# A helical minibinder against bacterial ADP-ribose pyrophosphatase

The binder covered a largely charged surface of bacterial ADP-ribose pyrophosphatase: a loop of glutamates, proline and glycine, the helix that follows it, and parts of neighbouring strands and loops. All structures here, and whether each change helped or hurt binding, were computed and never checked by measurement.

Target sequence: MEGFKLNSITKIKDGKYLKNYELNYTNKVGEPKIYEMVSYRNISEPSDIGSRVGGAVVVALNGDRILLLHEFRMAVNSFVYNMVAGFKEPGETMEDCVRRELYEESGLKLVRIREILRPAFAAVALSDVSNQLVIADVEGEISDHTENDELIRAAFFSKEEVRKLIEEEPFTSRAQFVAYAFCHGFFDDKE

Starting binder, 64 residues: MTHDEADDQYEAELRPLFNKYRADVKALAATGLGTVKDYDAIFDRTIAAKRKARRKYRKFRREN

Here is the predicted structure of the unmutated complex.
Amino acid sequence: MEGFKLNSITKIKDGKYLKNYELNYTNKVGEPKIYEMVSYRNISEPSDIGSRVGGAVVVALNGDRILLLHEFRMAVNSFVYNMVAGFKEPGETMEDCVRRELYEESGLKLVRIREILRPAFAAVALSDVSNQLVIADVEGEISDHTENDELIRAAFFSKEEVRKLIEEEPFTSRAQFVAYAFCHGFFDDKE
Amino acid sequence: MTHDEADDQYEAELRPLFNKYRADVKALAATGLGTVKDYDAIFDRTIAAKRKARRKYRKFRREN
Repeated sequence: MEGFKLNSITKIKDGKYLKNYELNYTNKVGEPKIYEMVSYRNISEPSDIGSRVGGAVVVALNGDRILLLHEFRMAVNSFVYNMVAGFKEPGETMEDCVRRELYEESGLKLVRIREILRPAFAAVALSDVSNQLVIADVEGEISDHTENDELIRAAFFSKEEVRKLIEEEPFTSRAQFVAYAFCHGFFDDKE
Repeated sequence: MTHDEADDQYEAELRPLFNKYRADVKALAATGLGTVKDYDAIFDRTIAAKRKARRKYRKFRREN
């Protein structure tokens, strides 16, 4: 089954970081349909949309505990629970990115990567941003390496603590699902 | 400097930085003499340089 025909791409706003577009489609009865979306990238042709993986989202495990960040997110004007995450910088491998983000957001060291999932879109109703989920073992003591525009409190949590957090605190959707899976034993050693 | 030129300059600055990071790690491993401190030093100076370049880039974007 073929998708809708994308006829044109119009940049509505060229923000300092975030760019707004209108995507002009033809619907299945031949009528024009305008779809609004945002991207961090300059998009000039259809193949640019969703063409780059933005970064990593890290499930950071230490023994029977998981690392979560309680961080202020300006886009929702609130503290939320989240995982270590960030964009790849030019020249980084995914492992380089994971190692750097763990350090910058928690001070922890990467021990090993268990698995890297294929890229997945973060919020397709709004954007073409995609990331890769990385399951990793970490070690060390948590320390603050945050910059001035960041408010992040990192901590390790047990399954019981995570269960309570899920019930009482706001999460990003991906961190909520990972936390749910964690407290049900999904990441446990099977041996 | 335009935004596109600033983006290009940022990429041109960072790409060699991470290429050098990986090369330095490989060279140290080849000696068989690297300590944890030696590997940490390579990482720390790479992160410091990245943060310096990032702050310069963000300042430009904020002001222009």

Binder helix 1 lay along the target's Glu89–Thr93 loop. Helix 2 crossed target Arg99, Arg100 and Tyr103, running from target Lys109 at one end to target Lys16 at the other. Each mutant was compared with the template, meaning the best design up to that point.

## The target's glycine loop and the binder's edges

The bottom line on F18S was that predicted binding was about unaffected. In helix 1, binder Phe18 had rested against target Gly91 and Glu92. Serine kept both contacts and added a hydrogen bond to the backbone of target Pro90. Meanwhile, binder Tyr10 lost its hydrogen bond to target Glu89, and binder Lys50 moved its salt bridge from target Glu104 to Glu89. Gains and losses may have cancelled, and the template stayed unchanged.

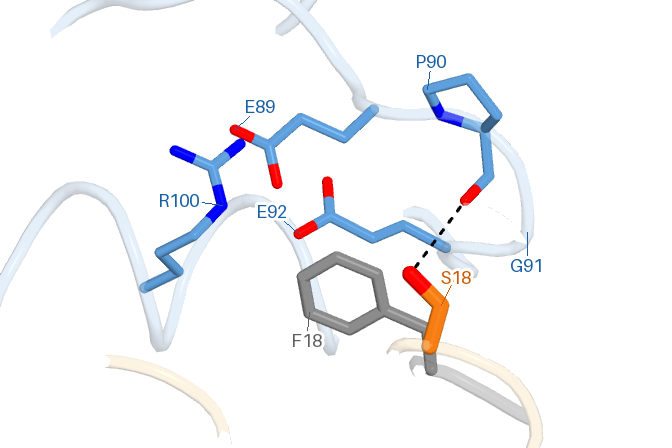
F18S beside target Pro90, Gly91 and Glu92, with the old side chain gray, the new one orange and target residues blue. Dashes in these pictures mark polar contacts in a single prediction; the text follows the consensus of the predictions, so the two can differ.

Scoring N64H suggested poorer binding to the target. Asn64, the binder's last residue, had made no lasting contact, yet the histidine mutant could not be placed reliably. The contacts did not explain this result.

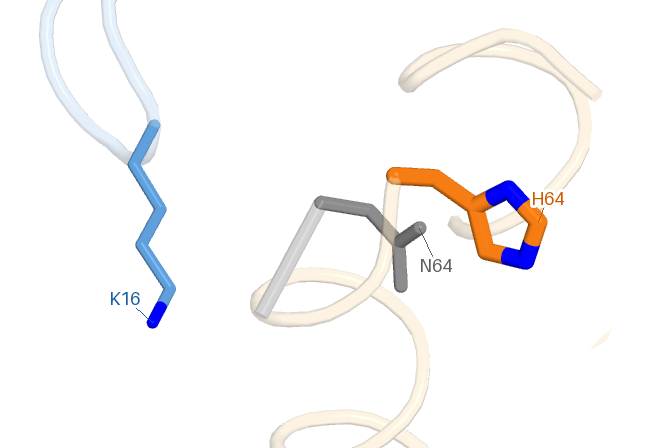
N64H near target Lys16.

Per the model, T35S probably left recognition of the target intact. Neither side chain held on to the target from this binder loop just before helix 2, so removing a methyl group plausibly mattered little. The template kept Thr35.

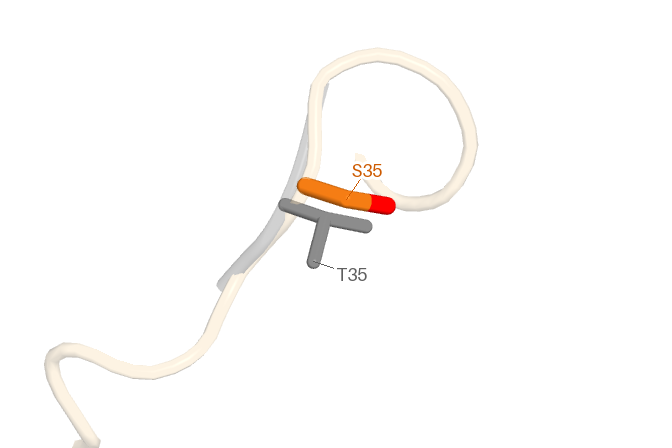
T35S, with no target residue close enough to draw.

For R22V, the bottom line was much poorer predicted binding. Binder Arg22 had reached from helix 1 to form a salt bridge with target Asp96, hydrogen-bond to the backbone of target Gly91 and lean on target Thr93. Valine offers neither that reach nor that charge, which may be why the mutant had no dependable placement.

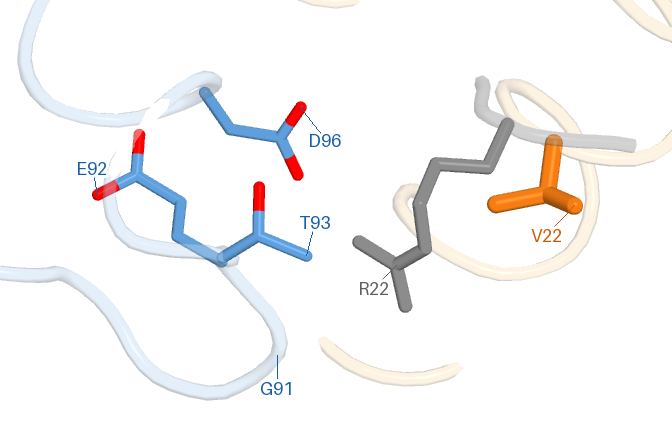
R22V laid onto the template's pose, with target Gly91, Thr93 and Asp96.

Scoring R15S pointed to weaker predicted binding. Binder Arg15 had lain against target Gly91, and with serine the binder's position became uncertain. A short side chain probably could not cover this part of the loop.

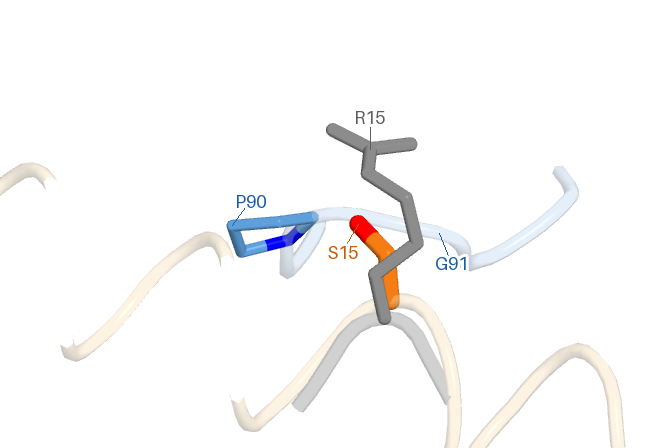
R15S beside target Pro90 and Gly91.

According to the model, F18L probably impaired recognition severely. The binder's phenyl ring had touched target Gly91 and Glu92, whereas leucine gave no trustworthy complex. Since serine had been tolerated, lost bulk was an unlikely cause. Branched leucine may have suited the loop less well than either a flat ring or a small hydroxyl-bearing side chain.

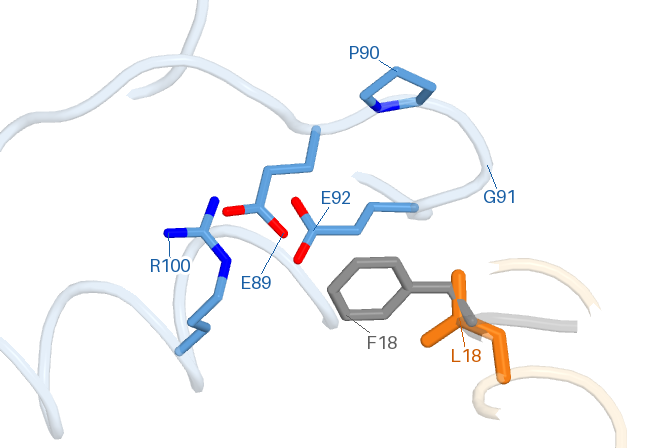
F18L with target Pro90, Gly91 and Glu92.

## The start of helix 2 and the face of helix 1

The bottom line on V36E was improved binding in the prediction. At the start of helix 2, binder Val36 had only grazed target Lys109. Glutamate formed a salt bridge with it, joining binder Asp40, and this second negative charge beside the lysine probably accounted for the gain. The mutant became the template.

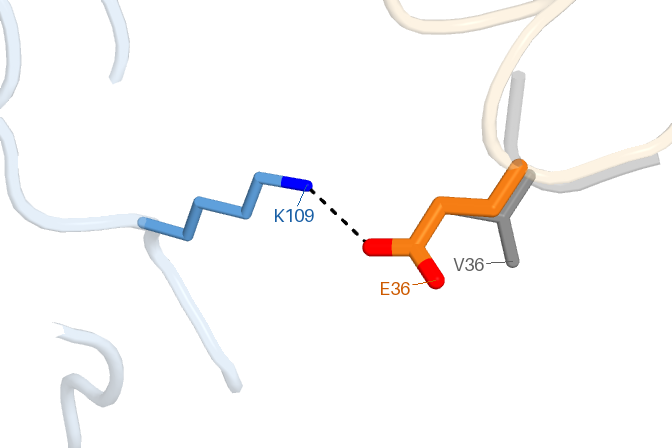
V36E beside target Lys109.

Scoring L14Y suggested far poorer binding in the model. Binder Leu14 had fitted against target Glu89 and Pro90, and tyrosine left the complex poorly defined. Its larger, rigid ring may have crowded a close contact with the proline.

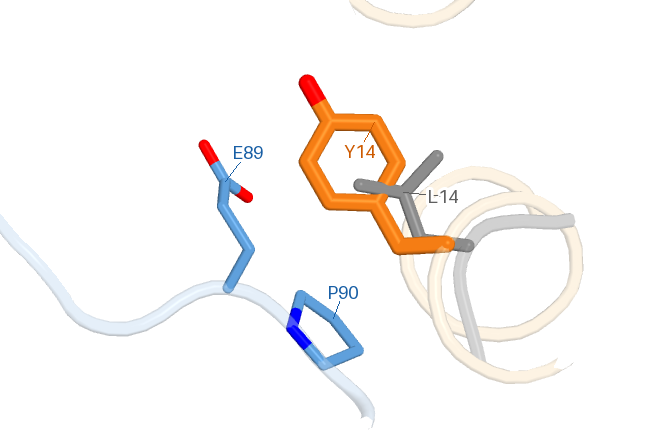
L14Y laid onto the template's pose, with target Glu89 and Pro90.

Per the model, R22S probably did great harm to recognition. Binder Arg22 had still linked the backbone of target Gly91 with target Thr93 and Asp96, and the serine mutant found no convincing position. With both a small polar and a small nonpolar replacement faring badly, arginine's length and charged tip appeared to matter.

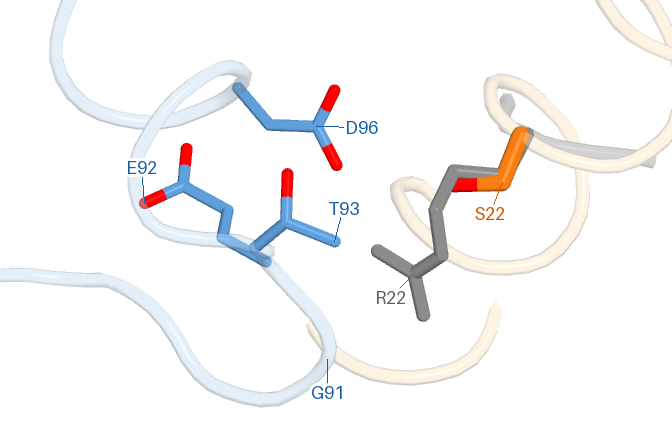
R22S with target Gly91, Thr93 and Asp96.

On the template carrying Glu36, the verdict on F18S was improved predicted binding. Serine again kept the contacts with target Gly91 and Glu92 and hydrogen-bonded to the backbone of target Pro90, which binder Arg15 also came to touch. Binder Tyr10 let go of target Glu89 and Pro90, while binder Lys50 gained salt bridges to both target Glu89 and Glu92.

The bridge to target Glu92 had not appeared with the earlier F18S and may have tipped the balance, although the contacts did not show why the two backgrounds differed. Ser18 joined Glu36 in the template.

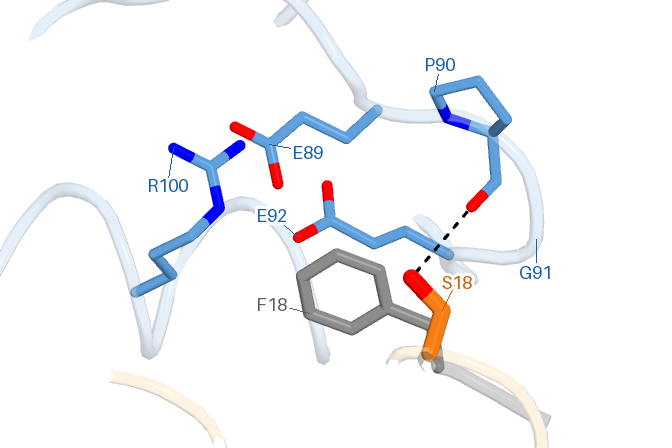
F18S with target Glu89, Pro90, Gly91 and Glu92.

Scoring R15L suggested essentially unchanged predicted binding. Leucine rested on target Pro90 as arginine had, though the binder shifted and its Ser18 lost touch with target Glu92. Taken with R15S, this implied that hydrocarbon surface counted for more here than charge. The template kept Arg15.

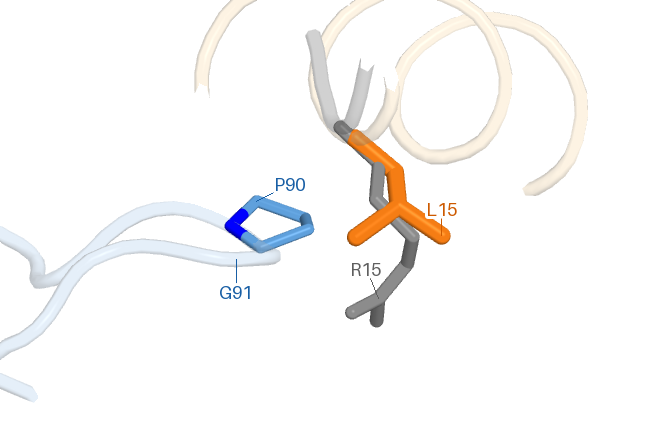
R15L beside target Pro90 and Gly91.

## Along helix 2, between target Lys16 and Lys109

In the model, R61Y probably impaired recognition of the target. Near the end of helix 2, binder Arg61 had lain against target Lys16 and Tyr17 and hydrogen-bonded to that lysine's backbone. Tyrosine merely brushed target Tyr17, perhaps because a stiff ring could not follow the loop as a flexible chain could.

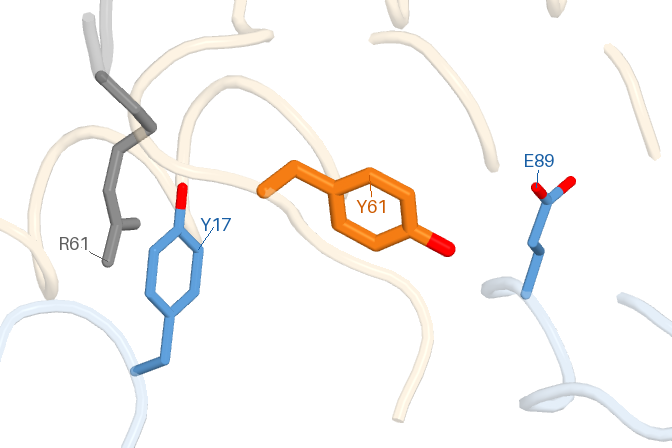
R61Y with target Tyr17 and Glu89, the old binder laid onto the new pose.

The upshot of D40A was poorer predicted binding. Alanine removed the salt bridge from binder Asp40 to target Lys109 and made no stable contact of its own. Binder Arg51 gained packing against target Glu147, but apparently not enough to replace the charge pair.

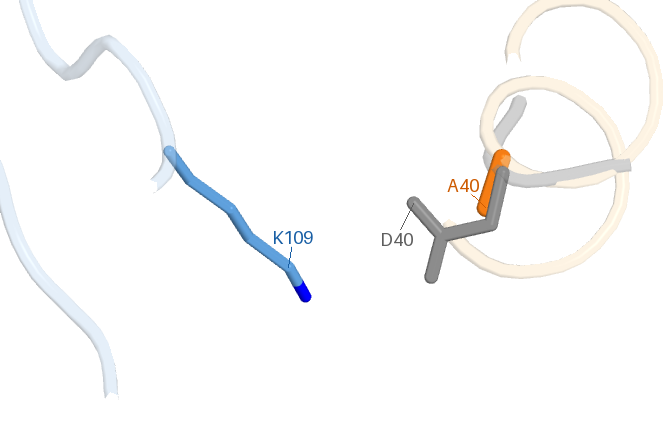
D40A beside target Lys109.

Scoring K50D indicated much weaker predicted binding. Binder Lys50 had bridged target Glu89 and Glu92, despite lying near the positive target Arg100. With aspartate, no reliable arrangement emerged. Reversing the charge probably turned attraction to the two glutamates into repulsion.

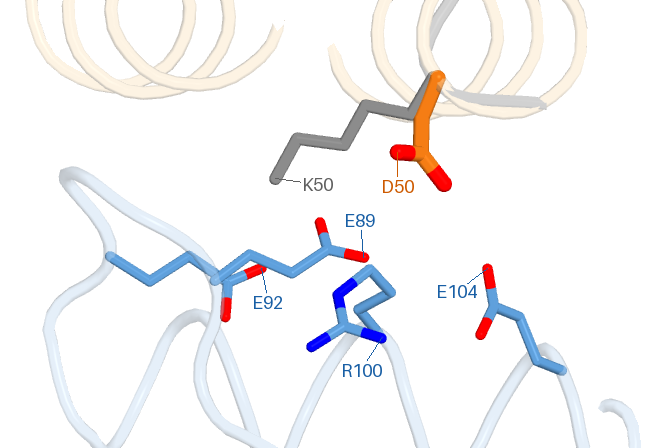
K50D laid onto the template's pose, with target Glu89, Glu92, Arg100 and Glu104.

Per the model, R61M probably enhanced recognition greatly. Methionine preserved the packing against target Lys16 and Tyr17, and the hydrogen bond to that lysine now came from the binder's backbone. Binder Arg51 also settled against target Glu147.

Methionine is flexible like arginine and unlike tyrosine, but it brings no positive charge near the target's lysine. That combination may explain the order of the three residues. Met61 was carried into the template.

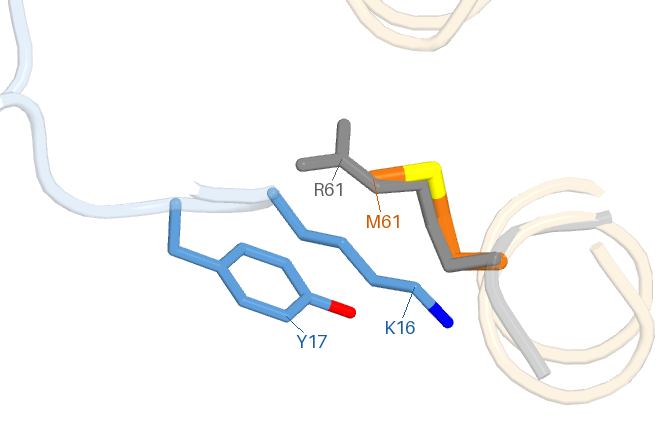
R61M beside target Lys16 and Tyr17.

The bottom line on F43Q was a large loss of predicted binding. Binder Phe43 had nestled against Arg99, Arg100 and Tyr103 of the target helix, and the glutamine mutant could not be positioned with confidence. The arginines' hydrocarbon stems and the tyrosine ring offer nonpolar surface, which an amide probably covered poorly.

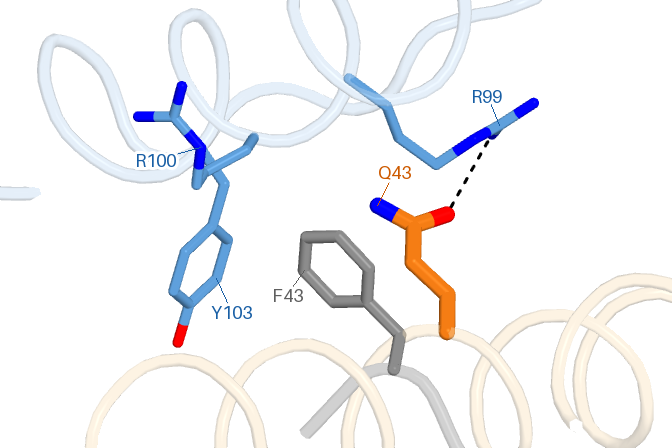
F43Q with target Arg99, Arg100 and Tyr103.

Scoring D40L suggested a steep fall in predicted binding. Like alanine, leucine gave up the salt bridge to target Lys109 and found no lasting partner. Both swaps argued for an acid at binder position 40, though the contacts did not explain why leucine cost more.

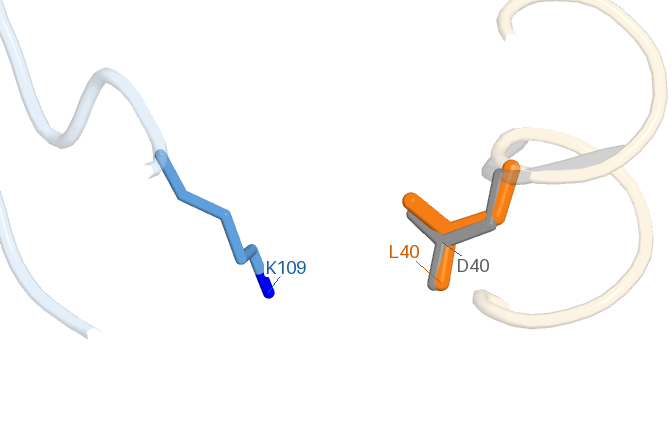
D40L beside target Lys109.

By the model's account, E36Y probably weakened recognition sharply. Tyrosine lost the salt bridge to target Lys109 and made no persistent contact, while binder Arg51 moved its packing from target Glu147 to His145. The missing charge likely contributed, but valine had lacked it too, so the ring's bulk may have added a penalty. The template kept Glu36.

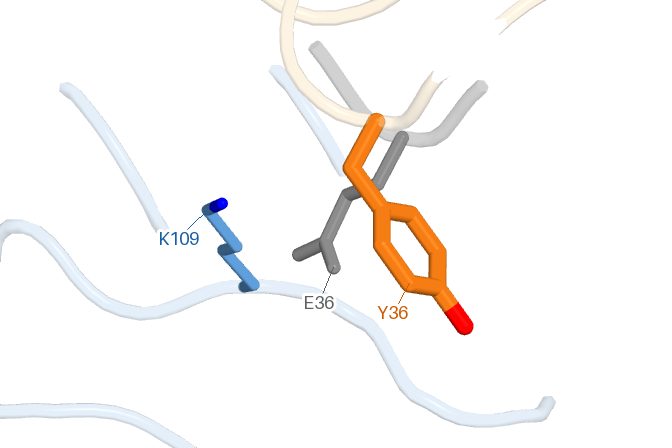
E36Y beside target Lys109.

## The whole interface

The best design was F18S+V36E+R61M. It ranked far above the start in predicted binding, and its interface was modelled with confidence.

Final sequence: MTHDEADDQYEAELRPLSNKYRADVKALAATGLGTEKDYDAIFDRTIAAKRKARRKYRKFMREN

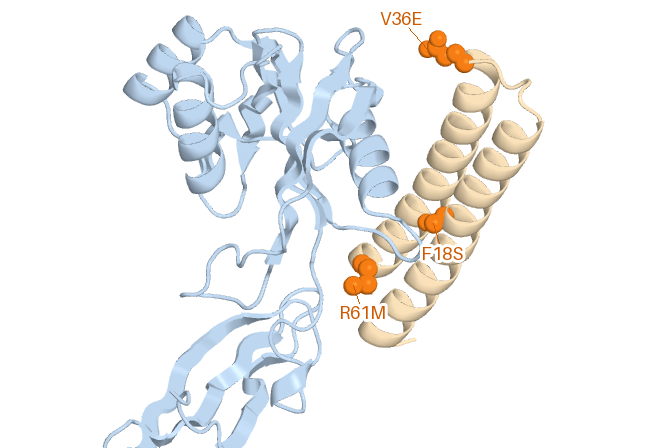
The final complex, with the target pale blue, the binder pale orange and side chains that differ from the start as orange spheres.

On binder helix 1, the predictions favored Leu14 against target Glu89 and Pro90, and Arg22 reaching target Asp96 and the Gly91 backbone. Binder position 15 accepted arginine or leucine. Binder Ser18 supplied a hydrogen bond to the loop backbone, but came out ahead only with binder Glu36 present.

On helix 2, they favored acids at binder positions 36 and 40 for target Lys109, an aromatic Phe43 on the target helix, and a positive Lys50 for target Glu89 and Glu92. At the far end, the binder's flexible, neutral Met61 best suited target Lys16 and Tyr17.

The predictions disfavored removing or reversing those paired binder charges, and placing tyrosine at 14, 36 or 61. They also argued against serine at binder position 15, leucine at 18, glutamine at 43 and, for no evident structural reason, histidine at 64.